Reading a nanobody interface with a DUF2922 protein

The nanobody covers a surface of the DUF2922 domain-containing protein from Tissierellia where a beta strand lies beside helices, with nonpolar side chains set among polar and charged ones. All the structures and binding effects described here are computed, and none has been measured.

Target sequence: MKKTLSMTLILEDGKNMAFTISNIKNMSADEAADIIKTFDYKSVLAKDNLKVTGIKKADIISTSYEEITVI

Starting nanobody: QVQLVETGGGLVQPGGSLRLSCTASGFTIRDYLMNWVRQAPGKGLEWLSGISAGDGATYYADSVKGRFTISRDNAKNTLYLQMNSLQPDDTAVYFCAKGNYYYEDDMWYFDIDIWGQGTQVTVSS

Folding the sequences together gives this model.
Amino acid sequence: MKKTLSMTLILEDGKNMAFTISNIKNMSADEAADIIKTFDYKSVLAKDNLKVTGIKKADIISTSYEEITVI
Amino acid sequence: QVQLVETGGGLVQPGGSLRLSCTASGFTIRDYLMNWVRQAPGKGLEWLSGISAGDGATYYADSVKGRFTISRDNAKNTLYLQMNSLQPDDTAVYFCAKGNYYYEDDMWYFDIDIWGQGTQVTVSS
């Protein structure tokens, strides 16, 4: 089973940014989301001097696979 | 198979230094934003440093600026983190992580999609 933290962030200009962390193992969504507190979006993205002003939504997405036999 | 493997963790005294390595297979690290992230006991994830695709511009969280240095060897497909002036608060599991960002449909996306298993760093006072 794969787990993904999926967040929609609100930027200071009112636009959204998608931020995902895939293949989460033994940690809670809150523990994974803490990365936002230190990730330097302004420098890393390089396009705009935009600040994150909020989180619009956050979800844990769980994906499971059941293999079937095909003849 | 896409894989990241961290090595170089261990026990170190306060004020000491340690160099972490992260070897990638199944993809070329030069093509992606590569990151170091740590998790201290009972704490959430802390992003520490990143190195950009292509030109290799480097970025650091305030907590590690001046003490940690990210680098890569594209020929060995290996990411490094040189850690100096280590303190007990640096005790954590350290992960390397593959990141990607892109612009699509008038919106920015940033994904961290591949992680190593982590390497333990313990700074004992």

Numbering runs sequentially along each chain, not by an antibody scheme. At the start, the binder's CDR3 loop pairs backbone to backbone with target Ala18, Thr20 and Ser22, while its framework rests against the helix around target Ile35. Every mutation is in the binder, and each variant is built on and compared with the working design, the best so far.

What happens with proline in place of Ile112, in CDR3?

Result: The modelled interface deteriorates sharply. The backbone of Ile112 hydrogen-bonds with target Thr20 and Ser22, whereas the variant cannot be placed reliably on the target. Proline lacks an amide hydrogen and restricts the backbone, so it probably disrupts this pairing.

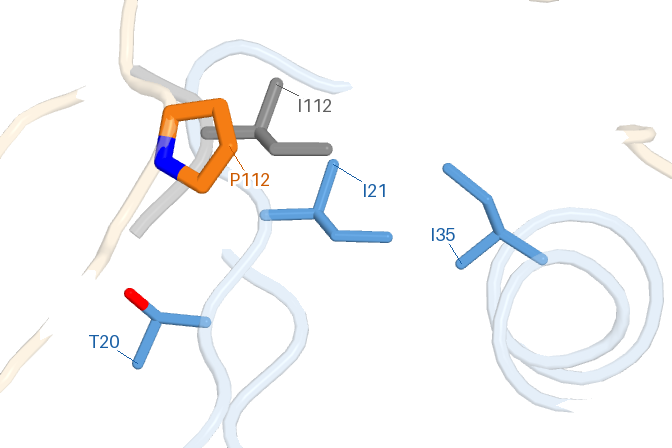
Proline in place of Ile112, overlaid on the earlier design's pose, with the old side chain gray, the new one orange and target Thr20, Ile21 and Ile35 blue. Each close-up shows one of several predicted models, with close polar atoms joined by dashes; the description keeps to bonds found in a majority of the models.

How does valine in place of Ile29, in CDR1, fare?

Result: It comes out ahead in the prediction and joins the working design. Neither residue keeps a steady hold on the target, so the effect is presumably indirect. Elsewhere, binder Tyr101, Trp108 and Phe110 gain contact with target Val44, Leu45 and Met17, respectively.

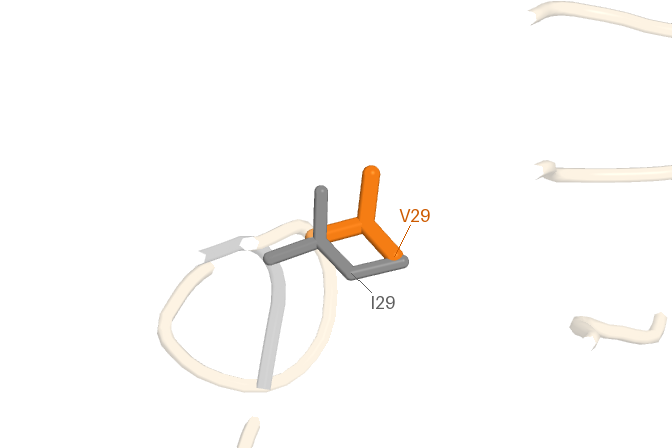
Valine in place of Ile29, with no target residue near enough to draw.

What about tyrosine in place of Leu33, in CDR1, with leucine in place of Phe110, in CDR3?

Result: The pair is predicted to be very damaging. Position 33 moves its contact from target Phe39 to Val44. Phe110 touches target Met17, Phe19, Phe39, Tyr41, Val44 and Leu45; leucine retains only Phe19, along with the backbone bonds to Ala18 and Thr20. The framework also loses some contact with the target helix. Neither mutation can be blamed separately here.

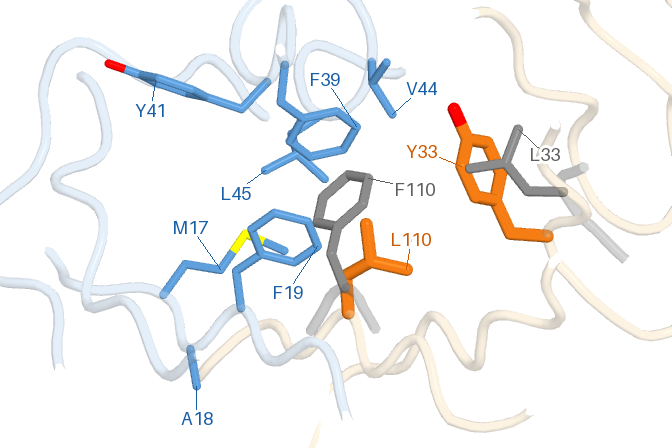
Tyrosine in place of Leu33 and leucine in place of Phe110, with target Phe19, Phe39 and Val44.

What does arginine in place of Phe110 do?

Result: This variant falls far behind in the prediction. Arginine keeps the backbone bonds and still meets target Phe19 and Phe39, but gives up Met17, Tyr41, Val44 and Leu45. Its charge is probably a poor match for this largely nonpolar patch.

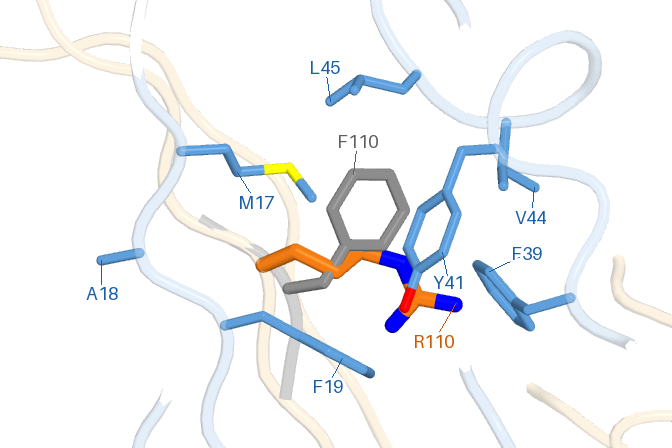
Arginine in place of Phe110, among target Met17, Phe19, Phe39 and Tyr41.

What follows from glutamate in place of Met107, in CDR3?

Result: The mutation is predicted to be harmful. Methionine lies along target Asn16, Met17 and Ala18, while glutamate only grazes Asn16. A flexible nonpolar chain seems to cover this stretch of strand better than a carboxylate, which prefers water.

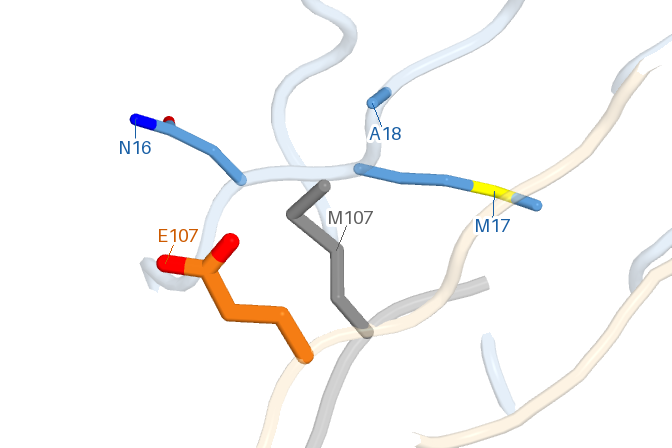
Glutamate in place of Met107, beside target Asn16, Met17 and Ala18.

How does leucine in place of Phe110 fare alongside methionine in place of Asp111, its CDR3 neighbour?

Result: The modelled interface improves, and both mutations are carried forward. Leucine keeps the backbone bonds, though its packing narrows to target Phe19 and Tyr41. Position 111 only brushes target Thr20, before and after. Meanwhile binder Tyr101 gains a hydrogen bond and packing with target Asp48, and binder Trp108 moves from target Leu45 to Leu50. This rearrangement may explain the gain, but the variant does not separate the two mutations.

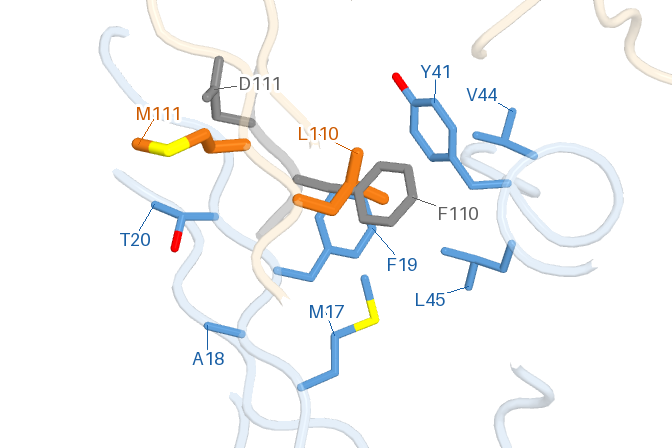
Leucine in place of Phe110 and methionine in place of Asp111, with target Phe19, Thr20 and Tyr41.

What is the effect of aspartate in place of Tyr103, in CDR3?

Result: It comes out behind in the prediction. Neither side chain makes lasting contact with the target, yet binder Tyr101 trades target Asp48 for the backbone of Val44, and binder Ile112 loses target Phe39. The mutation may change how the loop settles.

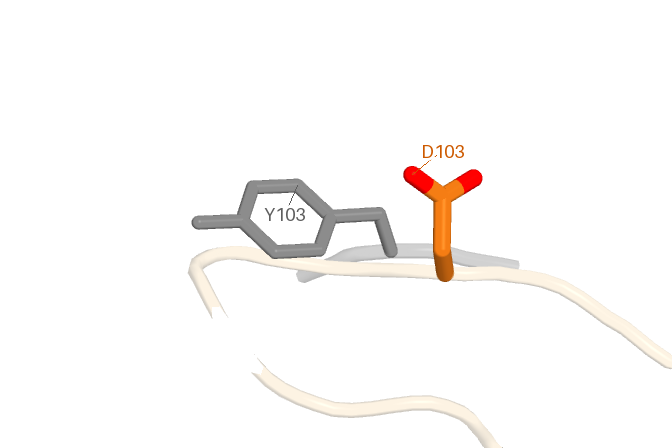
Aspartate in place of Tyr103, with no target residue close enough to show.

What happens with glutamine in place of Trp108, in CDR3?

Result: The change is predicted to be highly damaging. Tryptophan rests against target Met17, Asp48 and Leu50. Glutamine preserves the backbone bond to target Ala18 but meets Leu45 instead, and binder Tyr101 lets go of target Asp48. A smaller, polar side chain probably cannot replace the broad indole surface.

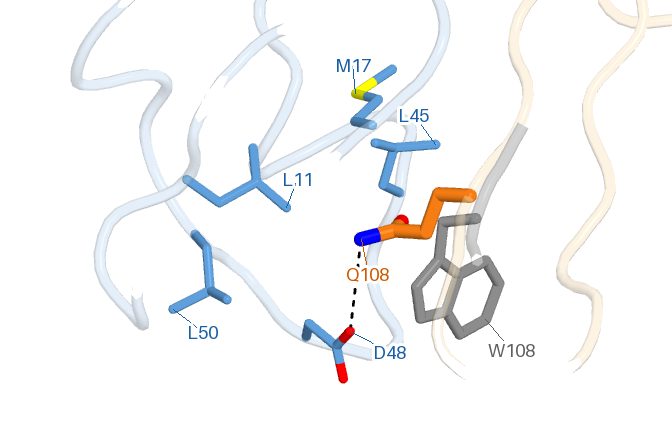
Glutamine in place of Trp108, with target Met17, Leu45, Asp48 and Leu50.

What about phenylalanine in place of Tyr109, in CDR3?

Result: This mutation is predicted to be advantageous and enters the working design. Both rings lie against target Ala18, so the hydroxyl appears dispensable. Binder Leu110 gains contact with target Leu45, although the contacts at position 109 itself do not explain the benefit.

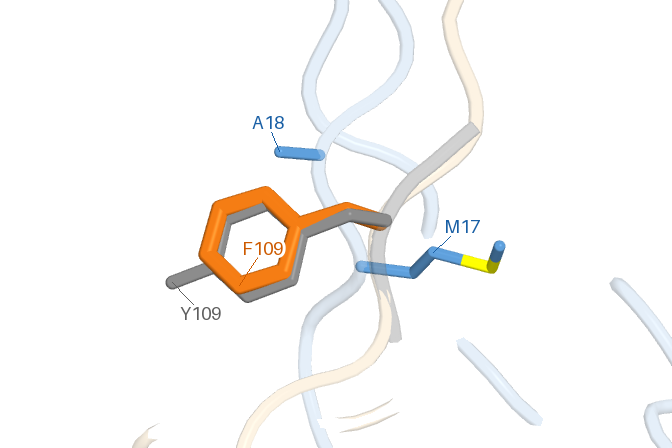
Phenylalanine in place of Tyr109, beside target Met17 and Ala18.

How does phenylalanine in place of Leu110, restoring the starting residue, fare now?

Result: The modelled interface deteriorates. Leucine touches target Phe19 and Leu45, and the ring adds Met17, Phe39, Tyr41 and Val44. However, binder Tyr101 loses target Asp48 and binder Trp108 loses target Leu50. In this background leucine is preferred, perhaps because it lets those other binder residues reach their partners. Broader contact at one position need not make a better interface.

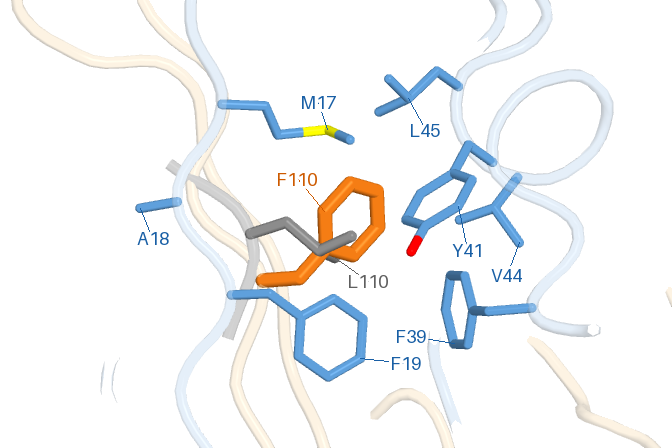
Phenylalanine in place of Leu110, among target Met17, Phe19, Phe39, Tyr41, Val44 and Leu45.

What does phenylalanine in place of Leu33 do?

Result: The variant comes out behind in the prediction. Leucine lightly touches target Phe39 and Val44. The ring settles on Val44, while binder Leu110 exchanges target Leu45 for Met17. Extra bulk here may disturb nearby packing, which would also fit the earlier variant carrying Tyr33.

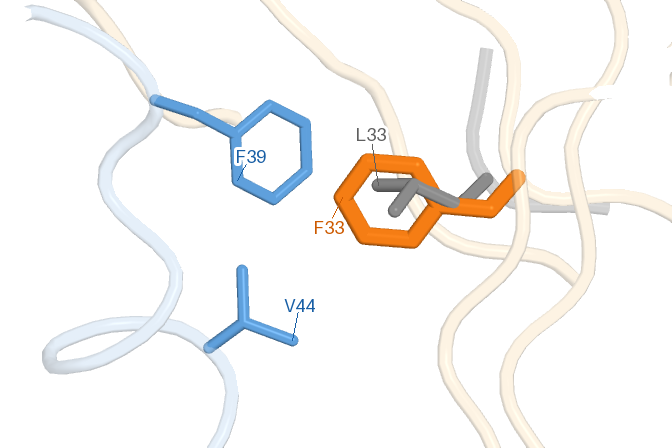
Phenylalanine in place of Leu33, near target Phe39 and Val44.

What follows from tyrosine in place of Ile112?

Result: It is predicted to be very harmful. The backbone bonds to target Thr20 and Ser22 survive, but the side chain leaves Ile21 and Phe39 for Phe19 and Ile35. Binder Tyr101 also loses target Asp48. The large ring probably fits poorly between the target's strand and helix.

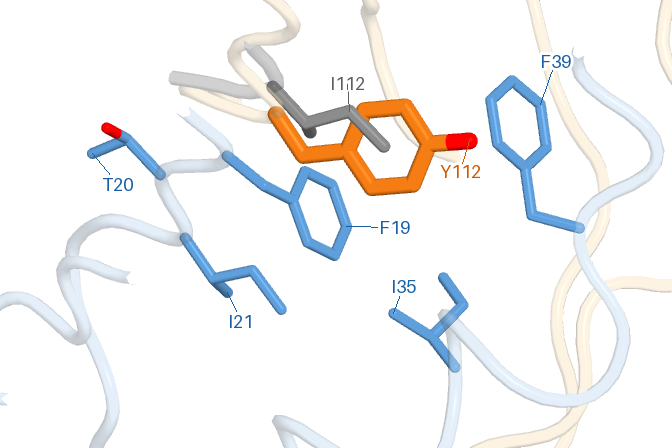
Tyrosine in place of Ile112, with target Phe19, Ile21, Ile35 and Phe39.

What is the effect of threonine in place of Asp113, in CDR3?

Result: The modelled interface deteriorates. Either residue makes a backbone hydrogen bond to target Asn23, so local contacts offer no explanation. Farther away the framework readjusts, with binder Val37 losing target Ile35 and binder Leu45 losing target Met27 and Glu31, though it gains a bond to Thr38.

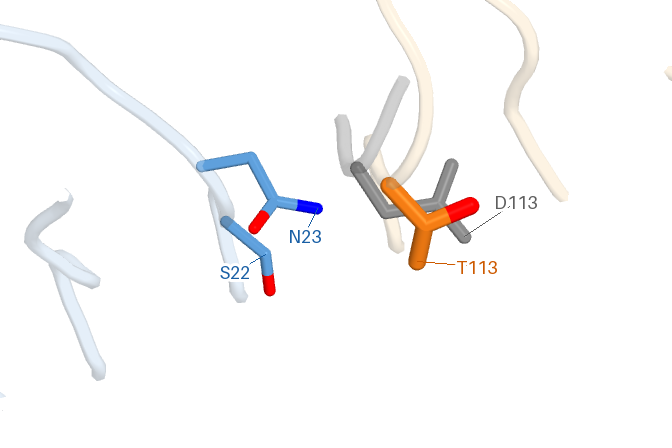
Threonine in place of Asp113, beside target Ser22 and Asn23.

What happens with tryptophan in place of Tyr59, in CDR2, and methionine in place of Trp108?

Result: Together they come out far behind in the prediction. Trp59 keeps tyrosine's contacts with target Ser43 and Val44 and adds a hydrogen bond to the Ser43 backbone. Met108 holds target Met17 and Ala18 but exchanges Leu50 for Leu45, and binder Tyr101 parts from target Asp48. The pattern resembles that of Gln108, although either mutation could contribute.

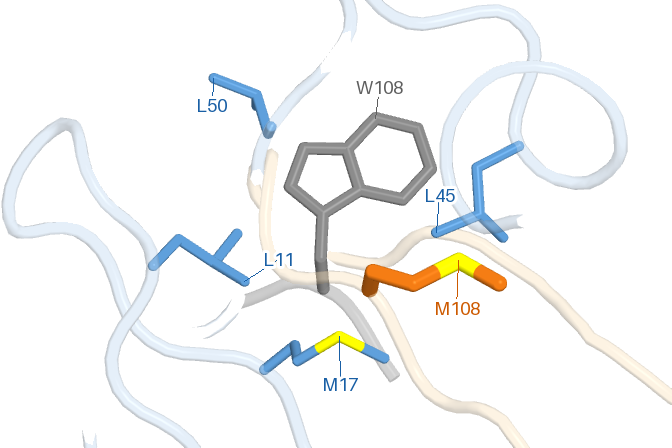
Methionine in place of Trp108, with target Leu11, Met17, Leu45 and Leu50.

What about leucine in place of Tyr59 with phenylalanine in place of Tyr101, in CDR3?

Result: The modelled interface deteriorates greatly. Leu59 still meets target Ser43 and Val44. Phe101, which has no hydroxyl to offer target Asp48, lies against Val44 and Leu45 instead, and the binder shifts on the target. The lost hydrogen bond is a plausible cause, but it is not tested alone.

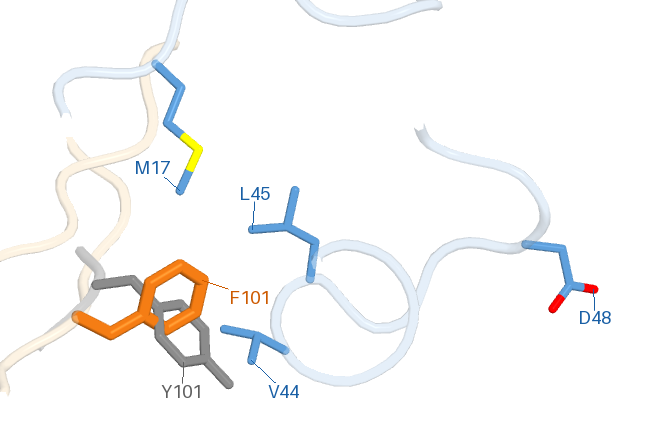
Phenylalanine in place of Tyr101, with target Val44, Leu45 and Asp48.

How do arginine in place of Tyr59 and leucine in place of Ile112 fare?

Result: The combination is predicted to be severely damaging. In the working design, Tyr59 covers target Ser43 and Val44, and Ile112 sits against target Ile21 and Phe39. The variant has no dependable modelled placement, so its contacts cannot show which mutation matters more.

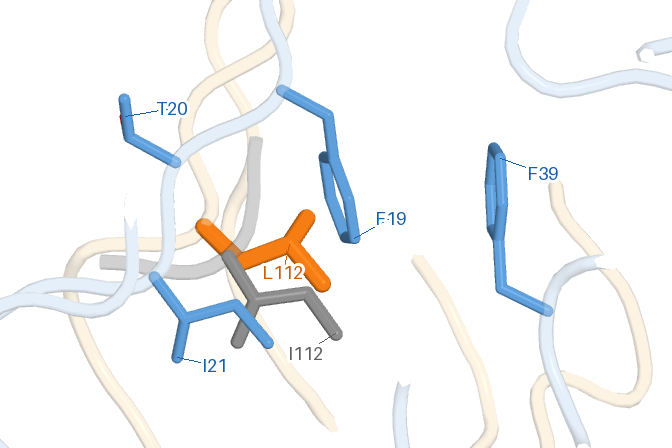
Leucine in place of Ile112, with target Phe19, Thr20, Ile21 and Phe39.

What follows from glycine in place of Tyr59 and lysine in place of Tyr101?

Result: This variant ends up far behind in the prediction. With no side chain, Gly59 only skims target Asp40 and Ser43. Lys101 bonds to the backbone of target Val44 rather than to Asp48, so an opposite charge nearby does not guarantee a salt bridge. Lost packing and the lost bond to Asp48 may both contribute.

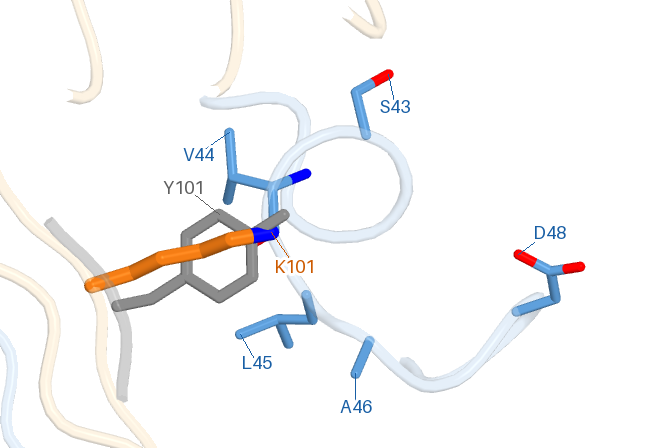
Lysine in place of Tyr101, with target Ser43, Val44 and Asp48.

What happens with leucine in place of Tyr101 and phenylalanine in place of Trp108?

Result: The pair is predicted to be harmful. Leu101 meets target Leu45 instead of Asp48. Phe108 retains the backbone bond to target Ala18 but leaves Met17 and Leu50 for Leu45 and Lys47. Binder Ile112 also loses its packing against target Ile21 and Phe39. The new contacts apparently do not make up for the old ones, and the cost cannot be assigned to either mutation.

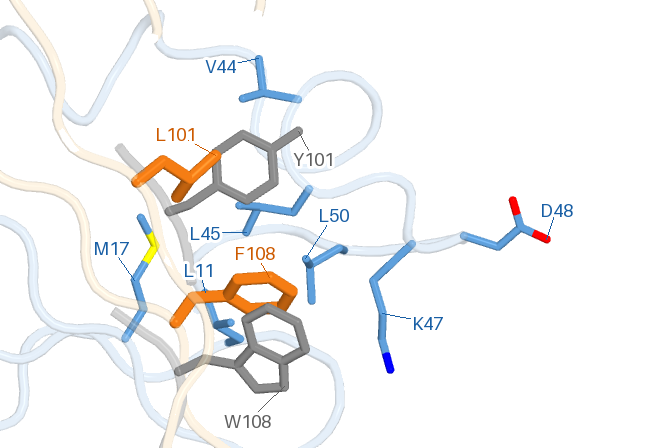
Leucine in place of Tyr101 and phenylalanine in place of Trp108, with target Met17, Leu45, Lys47, Asp48 and Leu50.

The best design overall carries valine in place of Ile29, phenylalanine in place of Tyr109, leucine in place of Phe110 and methionine in place of Asp111. It comes out far ahead of the start in the prediction, and its interface is modelled with confidence.

Final nanobody: QVQLVETGGGLVQPGGSLRLSCTASGFTVRDYLMNWVRQAPGKGLEWLSGISAGDGATYYADSVKGRFTISRDNAKNTLYLQMNSLQPDDTAVYFCAKGNYYYEDDMWFLMIDIWGQGTQVTVSS

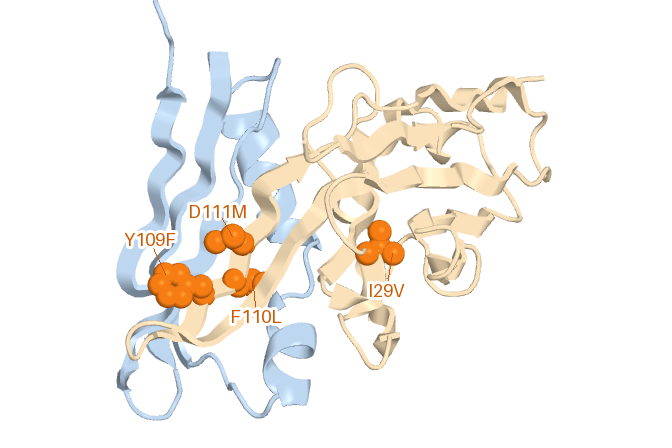
The final complex, with the target pale blue, the binder pale orange and the side chains that differ from the start as orange spheres.

Against this target, the predictions favor a CDR3 whose backbone at positions 108, 110 and 112 pairs with target Ala18, Thr20 and Ser22. Along that stretch of the binder they favor nonpolar side chains of particular sizes: methionine at 107, tryptophan at 108, phenylalanine at 109, leucine at 110 and isoleucine at 112. Binder Tyr101 bonded to target Asp48 accompanies the best designs, as does binder Tyr59 over target Ser43 and Val44, though neither tyrosine is changed alone. Framework residues Val37, Leu45 and Trp47 cover target Ile35, and binder Trp115 covers target Ile21, but alternatives there are untested.

The predictions disfavor proline or a bulky ring at binder position 112, glutamate at 107, arginine at 110, smaller replacements for Trp108 and aromatic bulk at 33. They also favor binder Val29, Tyr103 and Asp113 over the alternatives tried, for reasons that direct contacts do not reveal, so each mutation is best judged by its effect on the whole modelled interface.